Nanobody design against transcription elongation factor GreA

The target is transcription elongation factor GreA from Propionibacteriaceae.

Target sequence: MVEQETVWLTRDAFEKLSNELDHLKTHGRPEVAAKIAAAREEGDLSENGGYHAARDEQGQMEGRIAQLEQMLRTAQVGDAPADPNEVCVGTLVTIAYFDDEDDTETFLLGSREMLALDEEIETHVFSPQSPLGGAVLGAAKGDKVSYKAPNGRNIEVTILDVAPFEG

Starting nanobody, numbered sequentially along the chain: QVQLVESGGGLVQPGGSLRLSCVDSRSIPKILFANWYRQAPGKERELVAALFLRRETSYADSVKGRFTISRDNAKNTVYLQMRDLKPEDTAVYYCNLEAAGGIEAGPWGQGTQVTVSS

All structures and binding outcomes here are computed predictions, and none comes from an experiment.

The first step puts leucine in place of Gly101, in the binder's CDR3, and predicted binding is essentially unchanged. Neither version can be placed reliably on the target, so there are no contacts to compare. The starting design remains the parent, the best design so far and the base for the next change.

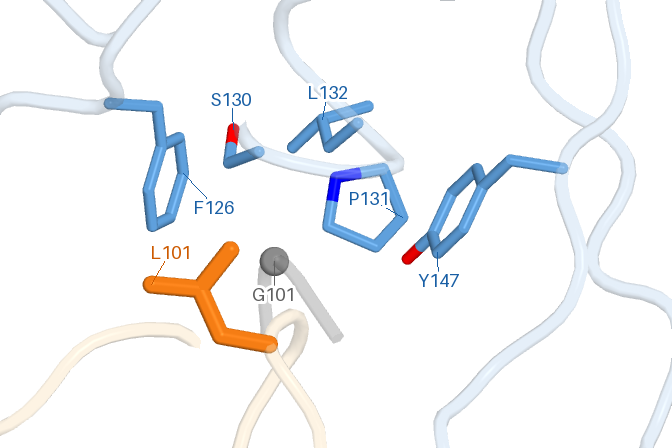
Leucine (orange) in place of Gly101 (gray), with target residues Phe126, Ser130, Pro131, Leu132 and Tyr147 in blue. Throughout, dashed lines are the polar contacts of just the one model drawn; the text counts only contacts that most of the models share.

Leucine in place of Ala105, also in CDR3, brings a large predicted gain. The binder now has a defined pose, yet the leucine makes no consistent contact with the target. The larger hydrophobic side chain may help organize the loop, but the contacts do not explain the gain. This design becomes the parent.

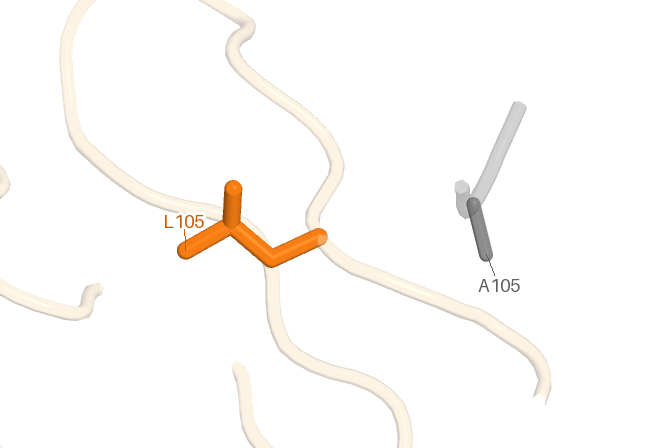
Leucine in place of Ala105, with the old binder overlaid on the new pose and no target residue near enough to draw.

Tyrosine in place of Ala100, together with proline in place of Gly101, ranks far lower. In the parent both small CDR3 residues graze target Phe126, with Ala100 also near target Tyr97 and Glu105, and Gly101 near target Pro131, Leu132 and Tyr147. The variant has no reliable pose. A bulky ring or a stiffened backbone could each upset the loop's fit, and this step cannot separate them. Both changes are dropped.

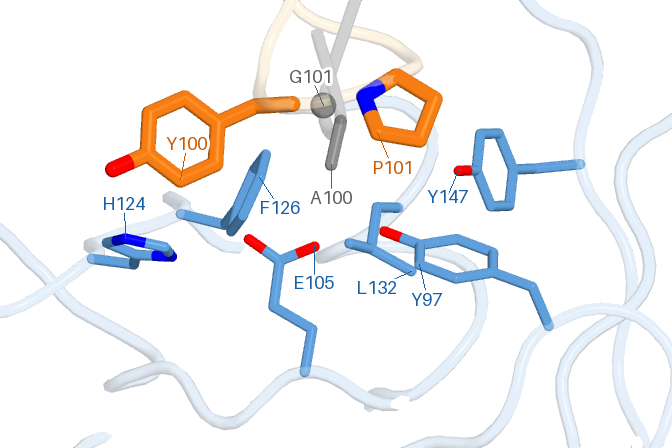
Tyrosine in place of Ala100 and proline in place of Gly101, with target Tyr97, Glu105, Phe126 and Tyr147.

With glutamate in place of Ile103 in CDR3, predicted binding is much weaker. The isoleucine lies against the ring of target Phe126, whereas the charged glutamate only brushes target Ser130 and Pro150. New contacts appear, including a salt bridge from binder Arg54 to target Asp103, but CDR1 suffers: Ile28 loses a backbone hydrogen bond to target His124, and Pro29 and Lys30 come away from target Phe126 and Tyr97. That wider rearrangement may account for the loss. The parent keeps Ile103.

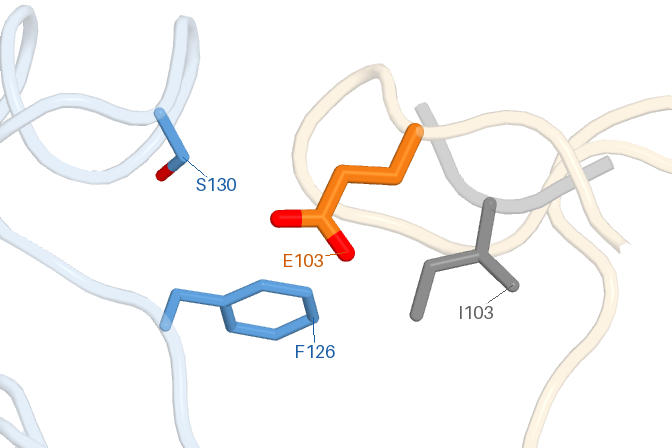
Glutamate in place of Ile103, with target Phe126 and Ser130.

Phenylalanine in place of Glu98 in CDR3 comes out behind in the prediction. Both side chains rest on target Pro150, so the contacts give no reason for the loss. The change is not kept.

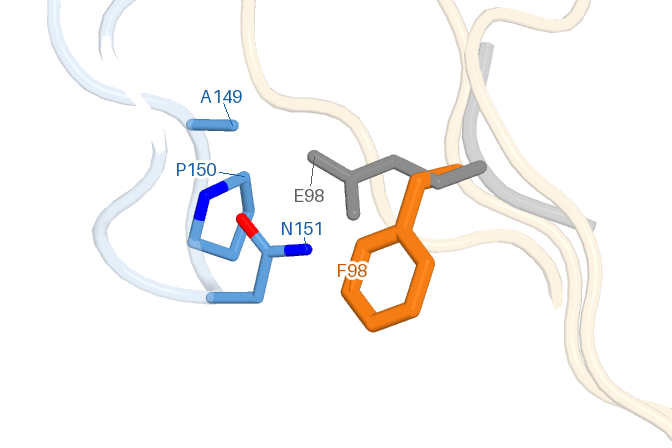
Phenylalanine in place of Glu98, with target Ala149, Pro150 and Asn151.

Threonine in place of Lys30, in CDR1, is predicted to be advantageous. The lysine lies along target Tyr97, Asp103 and Thr104 and forms a salt bridge with Asp103. Threonine gives up that bridge but retains the Tyr97 contact and a backbone hydrogen bond to target Glu105. It adds hydrogen bonds to Glu105 and the Thr104 backbone, while binder Asn73 gains one to Asp103. A short side chain with a hydroxyl seems to suit this target strand better than a long, flexible, charged one. This is the new parent.

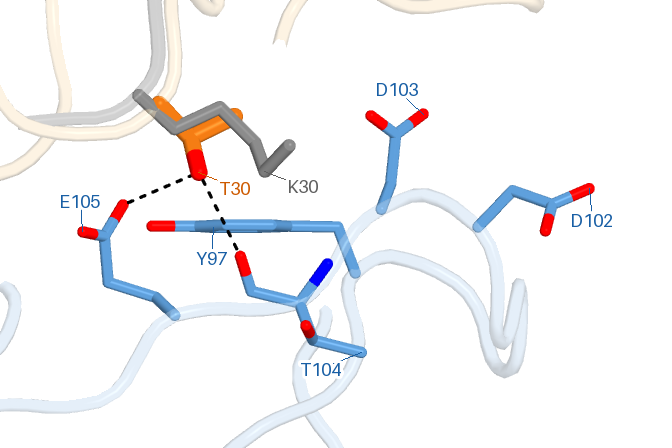
Threonine in place of Lys30, with target Tyr97, Asp103, Thr104 and Glu105.

The next step combines glycine in place of Pro29 in CDR1 with phenylalanine in place of Glu98, and it ranks higher. The proline sits against target His124 and Phe126; glycine only skims them, and neighboring binder Ile28 now settles on Phe126. The new phenylalanine keeps the contact with target Pro150. Binder Arg54 gains a salt bridge with target Asp102 and a backbone hydrogen bond to Asp103. In exchange, binder Thr30 loses its bond to target Thr104, and binder Phe33 leaves target Arg153 and Ile155.

Glycine's flexibility may let CDR1 reseat, but it is never tried alone, so the gain belongs to the pair despite the phenylalanine's loss on an earlier parent. Both changes carry forward.

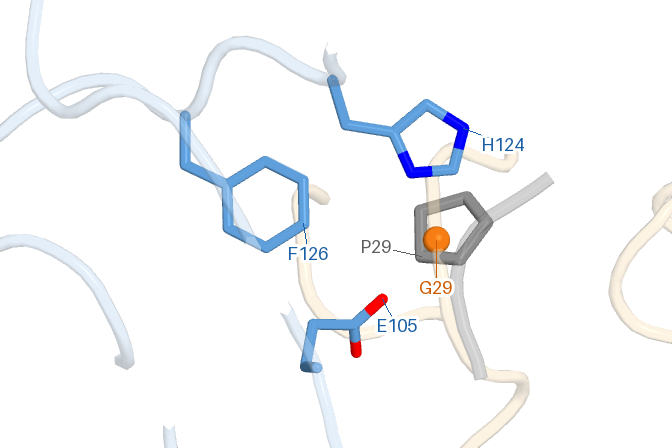
Glycine in place of Pro29, with target Glu105, His124 and Phe126.

Isoleucine in place of Gly29 plus glutamate in place of Gly101 gives a large predicted loss. Both glycines touch the target only lightly. The glutamate presses on target Phe126 and Ser130 and makes a backbone-to-backbone hydrogen bond with Leu132, while the isoleucine just reaches His124. The pose shifts, however, taking binder Ile28 off Phe126 and costing Thr30 its contact with target Tyr97 and its backbone bond to Glu105. The added contacts apparently cannot make up for displacing CDR1. Neither change is kept.

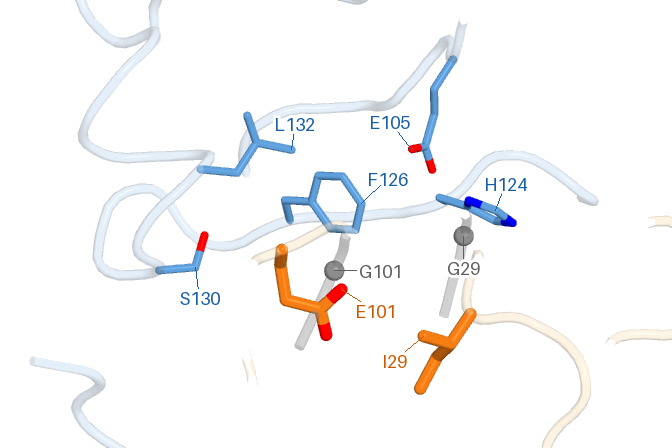
Isoleucine in place of Gly29 and glutamate in place of Gly101, with target Glu105, His124, Phe126, Ser130 and Leu132.

Glutamate in place of Ile103, this time with glycine in place of Glu104, ranks level with the parent. Either residue at 103 rests on target Ser130, although glutamate comes near the like charge of target Glu5. Position 104 hardly reaches target Pro150 in either form, and binder Phe98 picks up target Ala149. Glutamate may cost less than before because Ile103 no longer covers target Phe126 in this parent, or the second change may compensate. The parent stays.

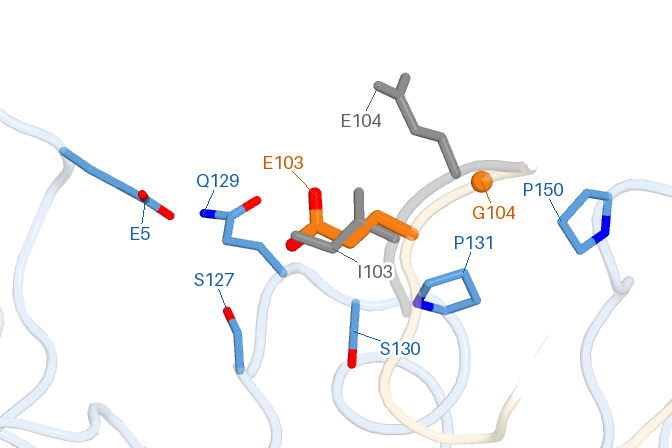
Glutamate in place of Ile103 and glycine in place of Glu104, with target Glu5, Ser130 and Pro150.

Isoleucine in place of Phe33 in CDR1 is predicted to be tolerated, with no gain. The ring contacts target Ala149 and Asn151, while isoleucine holds only Asn151, suggesting that a smaller hydrophobic side chain is enough here. Phe33 is retained.

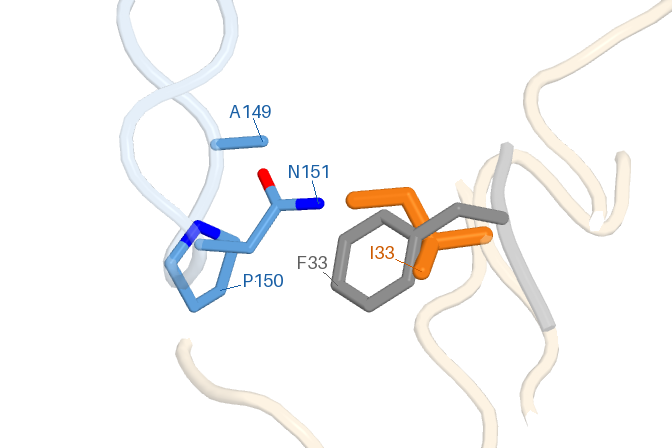
Isoleucine in place of Phe33, with target Ala149, Pro150 and Asn151.

Threonine in place of Ile28 in CDR1 leaves predicted binding about the same. Hydrophobic contact with target Phe126 gives way to a glancing touch on His124, and binder Arg54 loses its backbone bond to target Asp103. Binder Leu32 gains target Ile155, which may offset those losses. The change is not adopted.

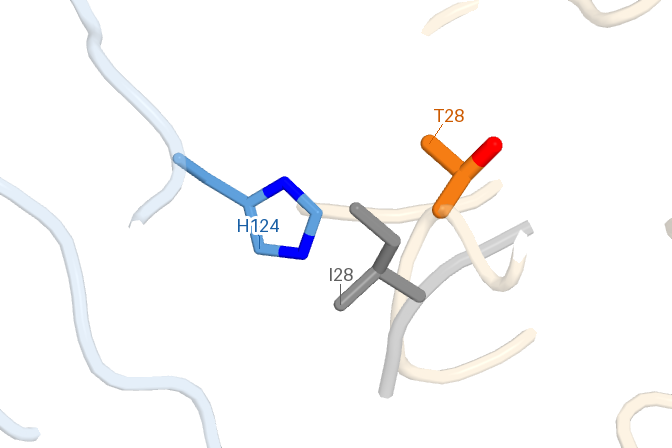
Threonine in place of Ile28, with target His124 and the old binder overlaid on the new pose.

Aspartate in place of Gly29 is predicted to be very damaging. Glycine lies loosely beside target Glu105, His124 and Phe126, and aspartate stays near only His124. Binder Phe33 regains target Arg153 and Ile155, but Ile28 leaves Phe126, and the backbone bonds from Thr30 to target Glu105 and from Arg54 to target Asp103 disappear. The CDR1 losses echo those in the Ile29 variant, suggesting that this pose depends on glycine's size or backbone freedom; repulsion from Glu105 may add to the cost. Gly29 stays.

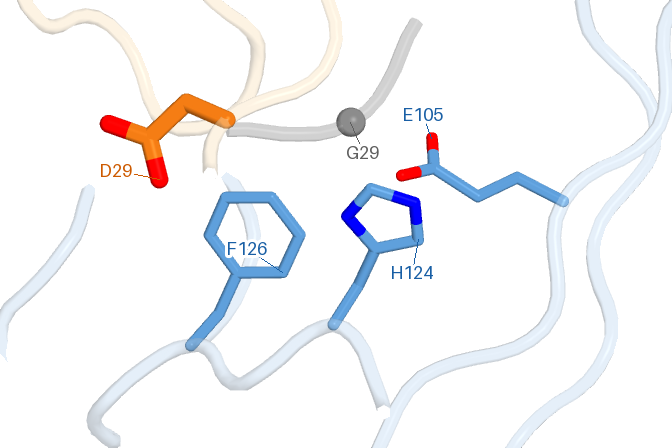
Aspartate in place of Gly29, with target Glu105, His124 and Phe126.

Tyrosine in place of Leu53 in CDR2, with serine in place of Gly102 in CDR3, comes out even in the prediction. Tyrosine keeps leucine's contacts with target Tyr97 and Phe98 and adds hydrogen bonds to the Tyr97 backbone and to Asp103. Serine, like glycine, only grazes target Ser130 and Pro131. Packing increases around target Ala149 and Pro150, but binder Arg54 loses its salt bridge to target Asp102 and its backbone bond to Asp103, so gains and losses plausibly cancel. The parent is unchanged.

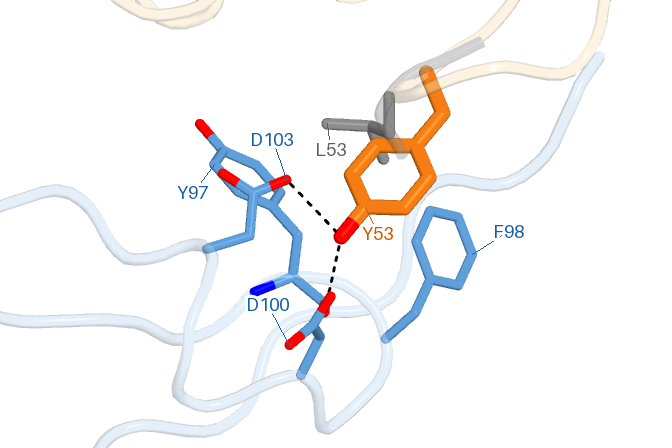
Tyrosine in place of Leu53, with target Tyr97, Phe98, Asp100 and Asp103.

Isoleucine in place of Leu32 in CDR1 yields neither a predicted gain nor a loss. Both isomers lie against target Tyr97, and isoleucine also reaches target Ile155, while binder Phe98 adds target Ala149. Either hydrophobic shape appears to serve, and Leu32 is kept.

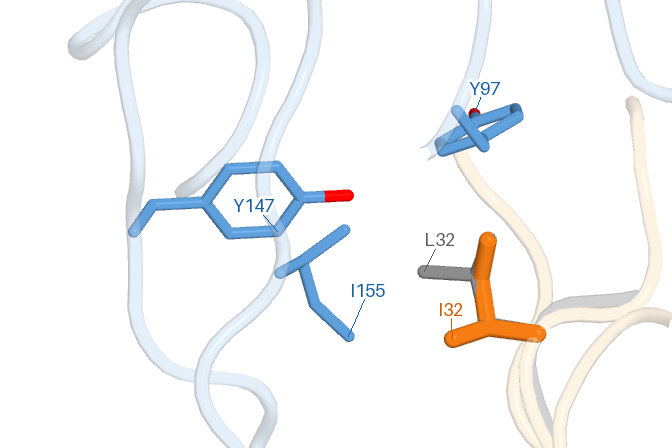
Isoleucine in place of Leu32, with target Tyr97, Tyr147 and Ile155.

Leucine in place of Gly101, now on the current parent, ranks lower. Where glycine skims target Phe126 and Ser130, leucine sits firmly on His124 and Phe126. Meanwhile binder Ile28 loses Phe126, Ile103 loses Ser130, and Arg54 loses its backbone bond to target Asp103. The leucine may be crowding a surface that CDR1 already uses. It is not kept.

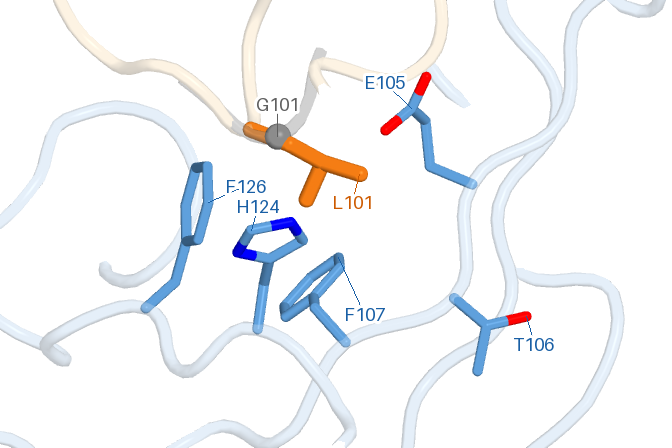
Leucine in place of Gly101, with target Glu105, His124 and Phe126 and the old binder overlaid on the new pose.

The best design has glycine in place of Pro29, threonine in place of Lys30, phenylalanine in place of Glu98 and leucine in place of Ala105. It ranks far higher than the start, and its interface is predicted with moderate confidence.

Final sequence: QVQLVESGGGLVQPGGSLRLSCVDSRSIGTILFANWYRQAPGKERELVAALFLRRETSYADSVKGRFTISRDNAKNTVYLQMRDLKPEDTAVYYCNLFAAGGIELGPWGQGTQVTVSS

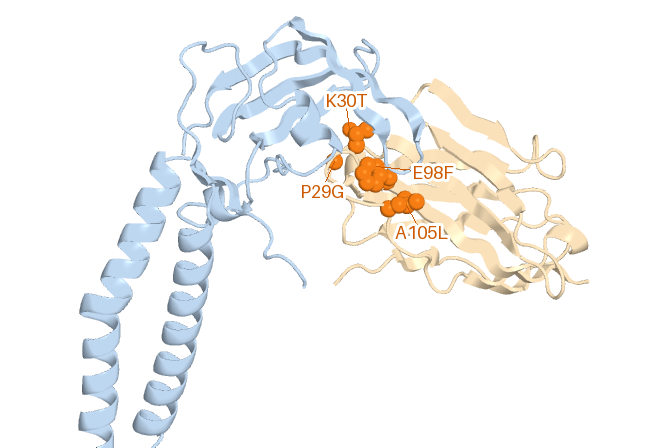
The final complex, with the target pale blue, the binder pale orange and the side chains that differ from the start as orange spheres.

The predictions favor a binder that covers GreA's exposed aromatic residues with hydrophobic side chains: Leu32 and Leu53 on target Tyr97, Phe52 and Leu53 on target Phe98, and Ile28 and Ala100 on target Phe126. The binder's Phe33 and Phe98 cover the target loop from Ala149 to Asn151. Complementary charges complete the modelled interface, with binder Arg54 paired to target Asp100 and Asp102, framework Arg71 to target Asp103, and binder Glu56 to target Arg153, though no step changes these directly.

On the binder, the predictions also favor a short hydrogen-bonding threonine at 30, glycine at 29 together with phenylalanine at 98, and leucine at 105 despite its lack of steady contact. Positions 28, 32, 33 and 53 tolerate the alternatives tried, while glutamate at 103 is tolerated in one setting and very damaging in another. The changes to avoid are bulky or acidic side chains at 29 and 101 and, more broadly, new contacts that pull CDR1 away from target Tyr97 and Glu105.